User: A phenylalanine sits among the strands of this binding site on a DUF1149 family protein. What does the site want from a 75-residue minibinder?

Target: MDFEKQTPVTVQSFHYDLVDEGVAAKSEVNPGIRKLDVSGDDEHSEEEGSYYDVAVFFDVIPAPAEFEVSGAIHQIVQIKNYHGDGTDISNADWQLLSRPLVEYIETLTYEVTQVTFDKPVNLNFKAEF

Starting binder: SLTFREVFARAVPYLETEEQREALERYVETVDERLEPLENYKRFSDFLREELGLSEEERSNVFMKIPQYYFPLEQ

Modelled complex:
Amino acid sequence: MDFEKQTPVTVQSFHYDLVDEGVAAKSEVNPGIRKLDVSGDDEHSEEEGSYYDVAVFFDVIPAPAEFEVSGAIHQIVQIKNYHGDGTDISNADWQLLSRPLVEYIETLTYEVTQVTFDKPVNLNFKAEF
Amino acid sequence: SLTFREVFARAVPYLETEEQREALERYVETVDERLEPLENYKRFSDFLREELGLSEEERSNVFMKIPQYYFPLEQ
């Protein structure tokens, strides 16, 4: 799958909260894709591929439970030679699309925990693929 | 455009068992459109994990199949 990034990775929301001891761990890293409507000058470019808002929703409490990070992060891309609604994208292609977003979640978590704990926390989402 | 009830209801045909589909239909009736979008997604993902027992991969697949606009953009 070929695609071109149209925007930088953009954080829609990012929450860091302390959680009580004994709260169960969880790791929600959930995809989302939305086909964008195009008009005007972008119609010519759309013939090469459609435009999509690629998003990741996350809600993570690592074990042992000390904090929760949650939010949404997204990026607009053009997917070359693709005009579907996004529901038929393979898992392998989804991993390519979502990788920059997931890496940014890891980076933000690392930086926040570095200034809120004695040491930074790396969530390491890459090992789960 | 879409509501969260409409978005989450579109996951029904992708669940494997009738018990799961019925549970999701009941969940959809409990959705509160006034909650923050992130809270609606947190509750939905918790439902899939805790009530339906879906694995991480199964939940990700559900999110890939539901319609667009499940996260509202600027007005």

Advisor: We can compare mutations, each made on the best design so far. All structures and effects here are computed predictions about the interface, not measurements.

User: The first round is Q68R. In binder helix 4, Q68 rests against target I33 and R34. What happens?

Advisor: The modelled interface deteriorates sharply, and no reliable pose emerges. The added positive charge may repel target R34.

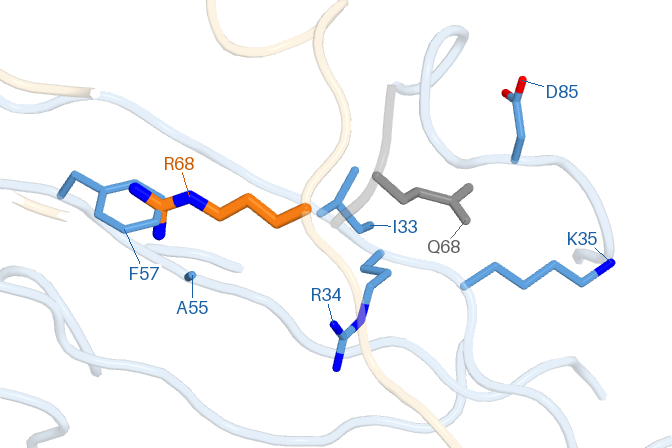
Q68R overlaid on the earlier pose near target I33 and R34, with the old side chain gray, the new orange and target residues blue. In every panel, a dashed line is a polar contact in that particular model; a bond that most other predictions lack is treated as absent in the text.

User: And R59Q+I66T, also in helix 4? R59 forms a salt bridge with target E28; I66 has no steady contact.

Advisor: This is predicted to bind far worse, with no dependable placement. Losing the charge pair is plausibly costly, though neither mutation is isolated.

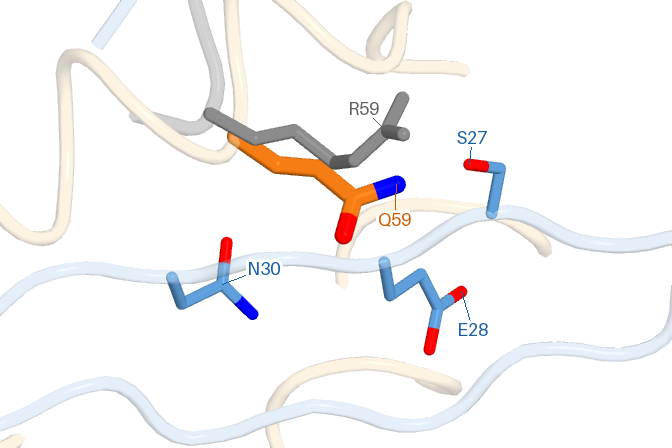
R59Q near target S27, E28 and N30.

User: What about I66S+L73Y? Further along that helix, L73 touches target R34.

Advisor: A large predicted loss, again without a settled pose. Tyrosine may crowd the site, or a polar residue at 66 may destabilize the binder.

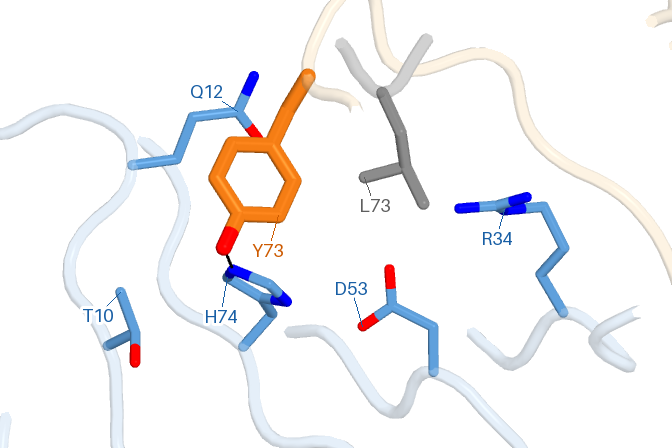
L73Y near target Q12, R34 and D53.

User: L38Y+R59A? L38, in helix 3, lies against target G71, and R59 pairs with target E28.

Advisor: This is expected to reduce affinity greatly, and the pose is uncertain. Alanine cannot form the salt bridge, and tyrosine may be too bulky against the strand.

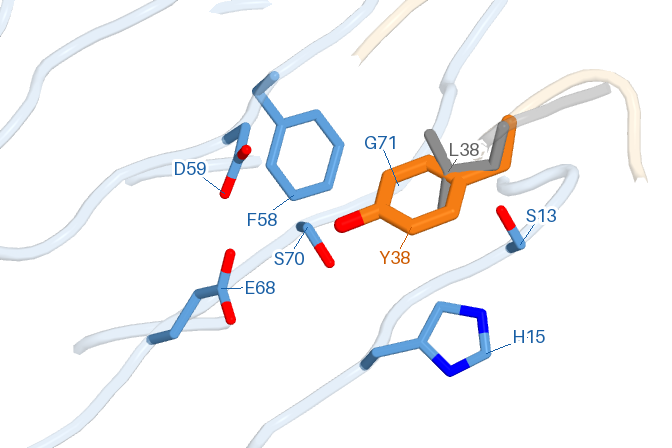
L38Y overlaid on the earlier pose near target H15, S70 and G71.

User: M64V+Q68M? In helix 4, M64 meets target P31 and W94, while Q68 meets target I33 and R34.

Advisor: The pair is predicted to diminish binding sharply. Valine keeps both partners, but M68 trades its partners for target G32, and binder F71 leaves target A72. The rearranged packing may fit less snugly.

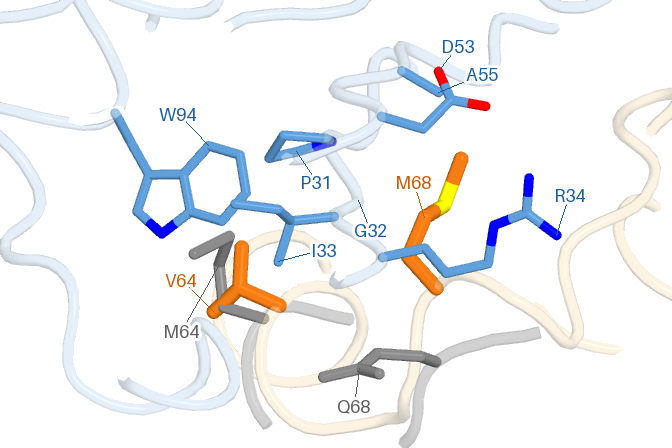
M64V+Q68M near target P31, G32, R34 and W94.

User: S45M+E74F? S45, in helix 3, touches target E28; E74, in helix 4, has no steady partner.

Advisor: The modelled interface improves, making this the best design so far. The pose shifts: F74 reaches target A55, F57 and H74, while M45 and binder Y41 gain target N30. Covering the aromatic patch probably helps, though either mutation could contribute.

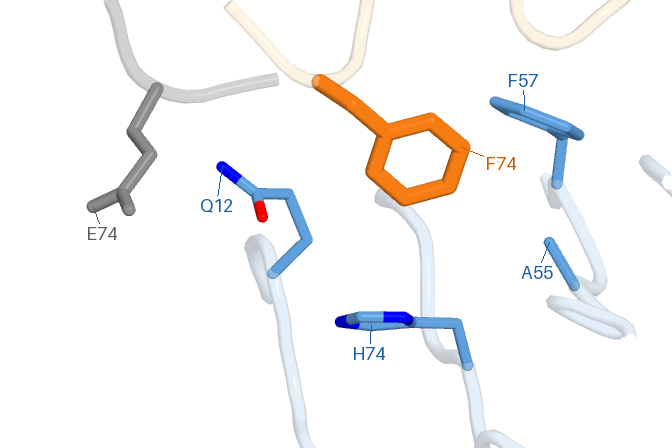
E74F near target A55, F57 and H74, with the old binder overlaid on the new pose.

User: Y41V+E56Y? Y41, in helix 3, contacts target N30, F57 and F58, hydrogen bonding to N30 and the F57 backbone. E56, in helix 4, sits near the like-charged target E128.

Advisor: It is predicted to bind worse. V41 retains only target F57, while Y56 hydrogen bonds to the backbone of target V29. Losing the ring and hydroxyl at 41 likely outweighs any relief from repulsion.

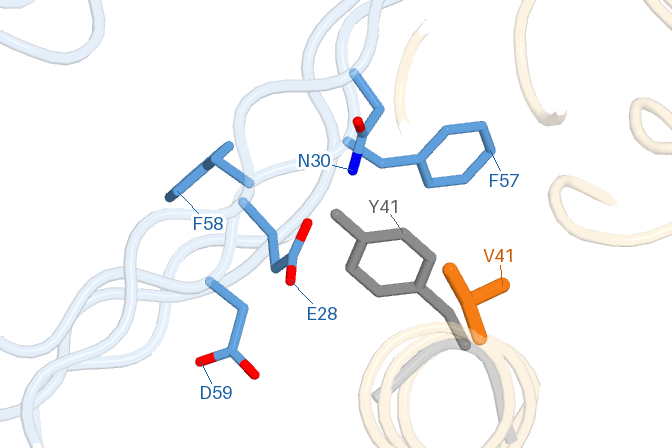
Y41V near target N30, F57 and F58.

User: M45I+Y69F? M45 touches target E28 and N30; Y69, in helix 4, now has no steady contact.

Advisor: The predicted loss is large. The pose shifts, I45 disengages, F69 grazes target R34, and binder Y41 loses target N30. Branched isoleucine may sit poorly at this helix position.

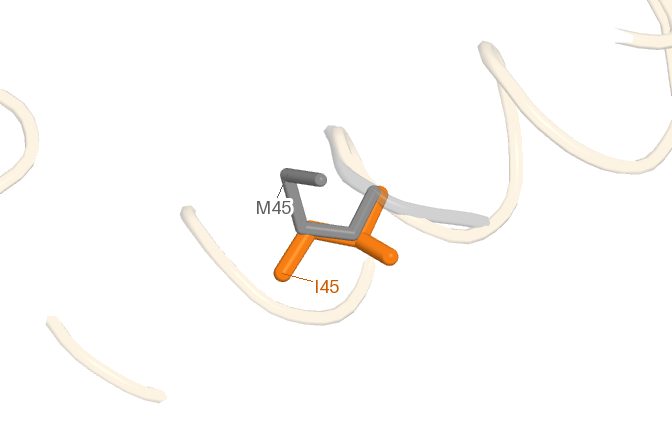
M45I, with the old binder overlaid on the new pose.

User: K42I+M45A changes that methionine too. K42, in helix 3, lies against target D59, pairs with target E68 and hydrogen bonds to target S70.

Advisor: Expected affinity falls steeply. I42 keeps only target D59, and A45 only target E28. Isoleucine cannot replace lysine's polar bonds, which probably explains part of the loss.

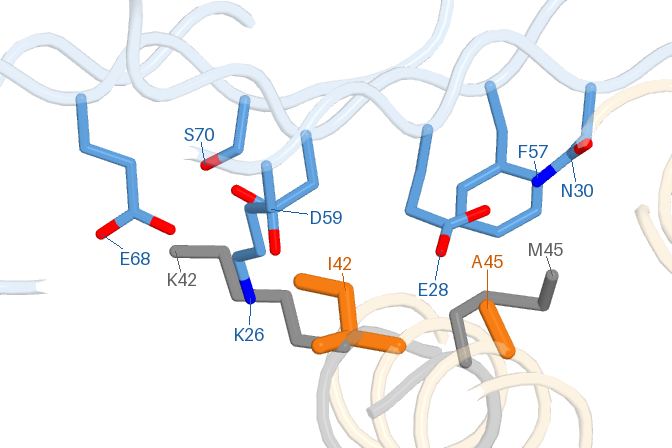
K42I+M45A near target E28, D59, E68 and S70.

User: K42T+F63Q pairs that lysine with F63, which covers target N30 and F57 from helix 4. How does it fare?

Advisor: It is predicted to bind much worse, with no trustworthy pose. Removing both a salt bridge and an aromatic contact may loosen both helices.

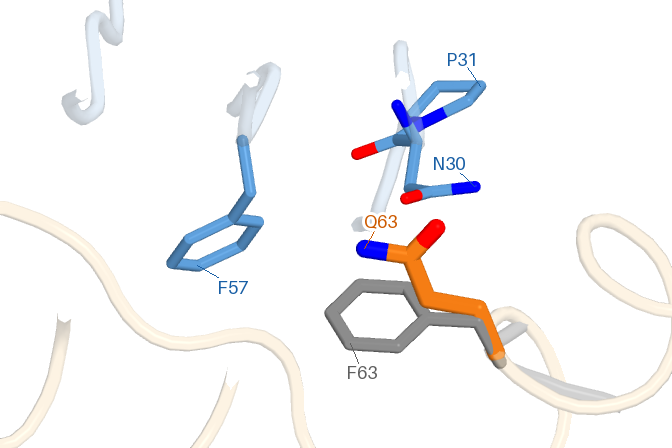
F63Q overlaid on the earlier pose near target N30, P31 and F57.

User: Y70L alone? This helix 4 tyrosine currently has no steady target contact.

Advisor: It is predicted to boost binding and is carried forward. Leucine makes no steady contact either, but binder F71 gains target G32, I33 and R34. The smaller side chain may let its neighbor settle.

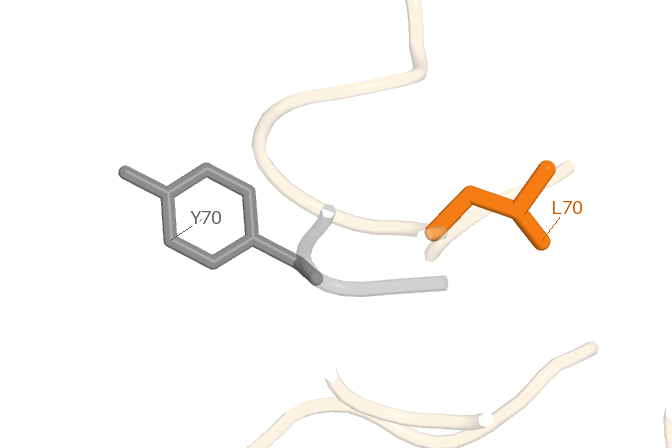
Y70L on the binder.

User: M45Q? Here M45 touches just target E28.

Advisor: The modelled interface deteriorates greatly. Q45 keeps that contact and adds a hydrogen bond to target N30, yet binder F63 loses target P31 and F57. The new bond may come at the expense of nearby packing.

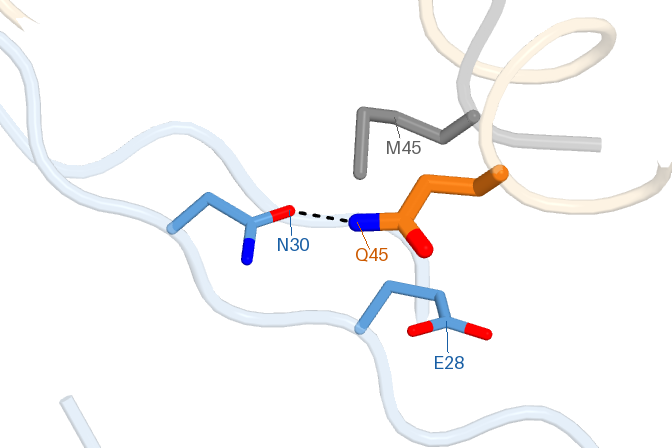
M45Q beside target E28 and N30.

User: D46Q+F74I? D46, in helix 3, pairs with target K26 but lies near target D59. F74 touches target F57, and its backbone hydrogen bonds to target Q12.

Advisor: This is expected to reduce affinity. Q46 loses its partners, and I74 keeps only target F57. The missing salt bridge, the missing ring or both could be responsible.

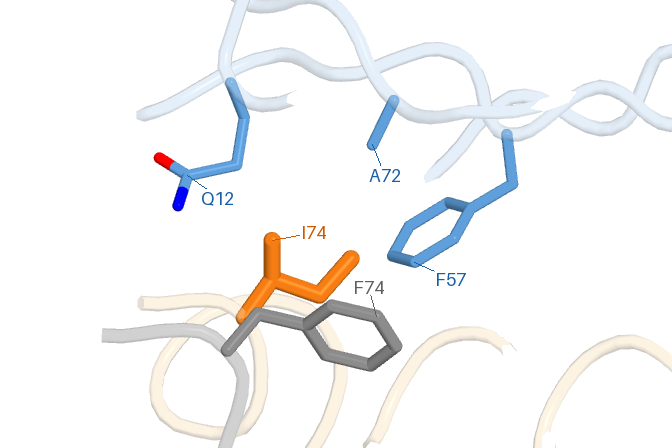
F74I near target Q12, F57 and A72.

User: M45N+Q68Y? The old residues touch target E28 and R34, respectively.

Advisor: A large predicted loss follows, and the binder cannot be placed reliably. Contacts offer no explanation, though tyrosine may be too large at 68.

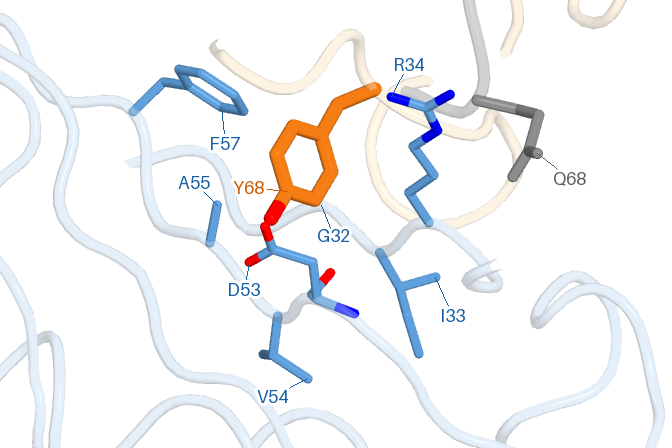
Q68Y near target G32, I33 and R34.

User: M45S+P67G? M45 meets target E28, and P67, within helix 4, meets target G32.

Advisor: This is expected to enhance affinity and becomes the best design so far. The restored serine keeps target E28, G67 brushes target P31, G32, I33 and F57, and binder M64 and K65 gain contacts with target T87. Removing proline's ring may let the helix seat better, although glycine's effect is not isolated.

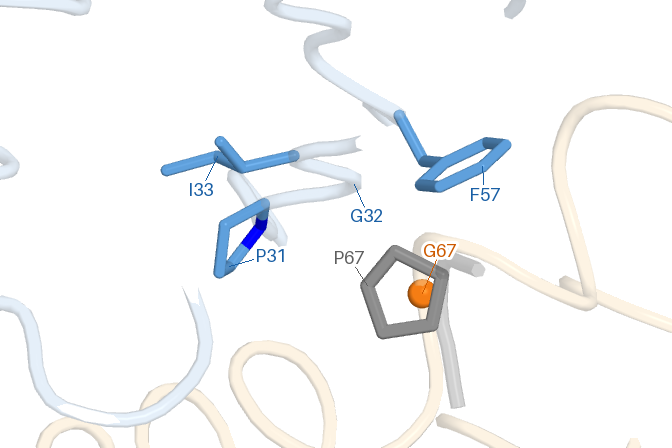
P67G near target P31, G32, I33 and F57.

User: L70A? L70 now leans on target F57.

Advisor: It is predicted to diminish binding. Alanine loses that contact, and binder Y41 loses target N30. A methyl group seems too short where leucine fits.

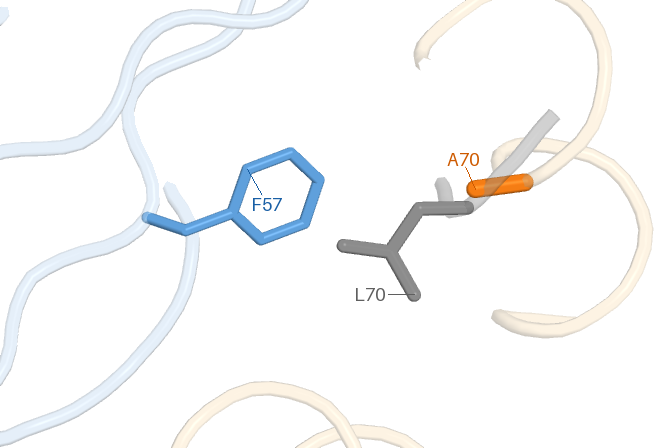
L70A beside target F57.

User: M64S+G67N? M64 nestles among target P31, I33, T87 and W94, while G67 only skims the strands.

Advisor: This is predicted to bind far worse. S64 has no steady contact, although N67 touches target G32 and F57 and hydrogen bonds to the backbone of target P31. Those additions probably cannot repay the lost hydrophobic packing.

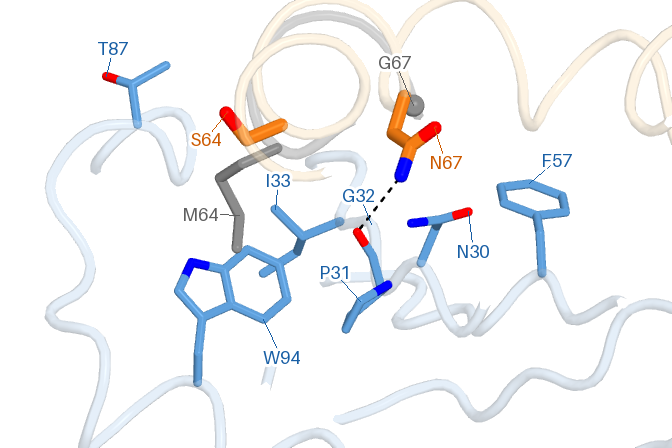
M64S+G67N near target P31, G32, F57 and W94.

User: Which design comes out best overall?

Advisor: The one carrying P67G+Y70L+E74F, with serine back at 45. It is predicted to bind far better than the start, and its interface is modelled with confidence.

Final binder: SLTFREVFARAVPYLETEEQREALERYVETVDERLEPLENYKRFSDFLREELGLSEEERSNVFMKIGQYLFPLFQ

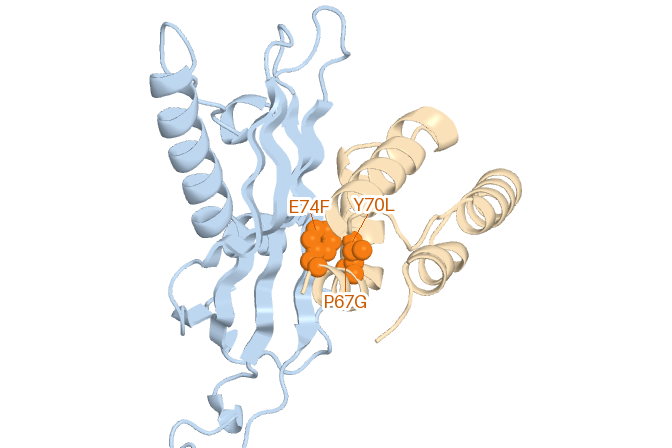
The final complex, with the target pale blue, the binder pale orange and side chains that differ from the start as orange spheres.

User: So what does this target want?

Advisor: The predictions favor two helices with different jobs. Helix 3 supplies much of the polar grip: binder K42 pairs with target E68, binder D46 with target K26, and binder R49, joined by R59 from helix 4, with target E28. Binder L38 lies against the strands, and Y41 offers both a ring and hydrogen bonds.

On helix 4, they favor hydrophobic cover: binder L70, F71 and F74 around target F57, and binder F63 and M64 over target P31, with the methionine reaching target W94. The preferred binder also has serine at 45, glycine at 67 and glutamine at 68.

Single mutations argue against arginine at 68, glutamine at 45, and tyrosine or alanine in place of leucine at 70. Paired mutations suggest, less directly, that a binder should avoid breaking the salt bridges or shrinking its side chains at 41, 63, 64 and 74.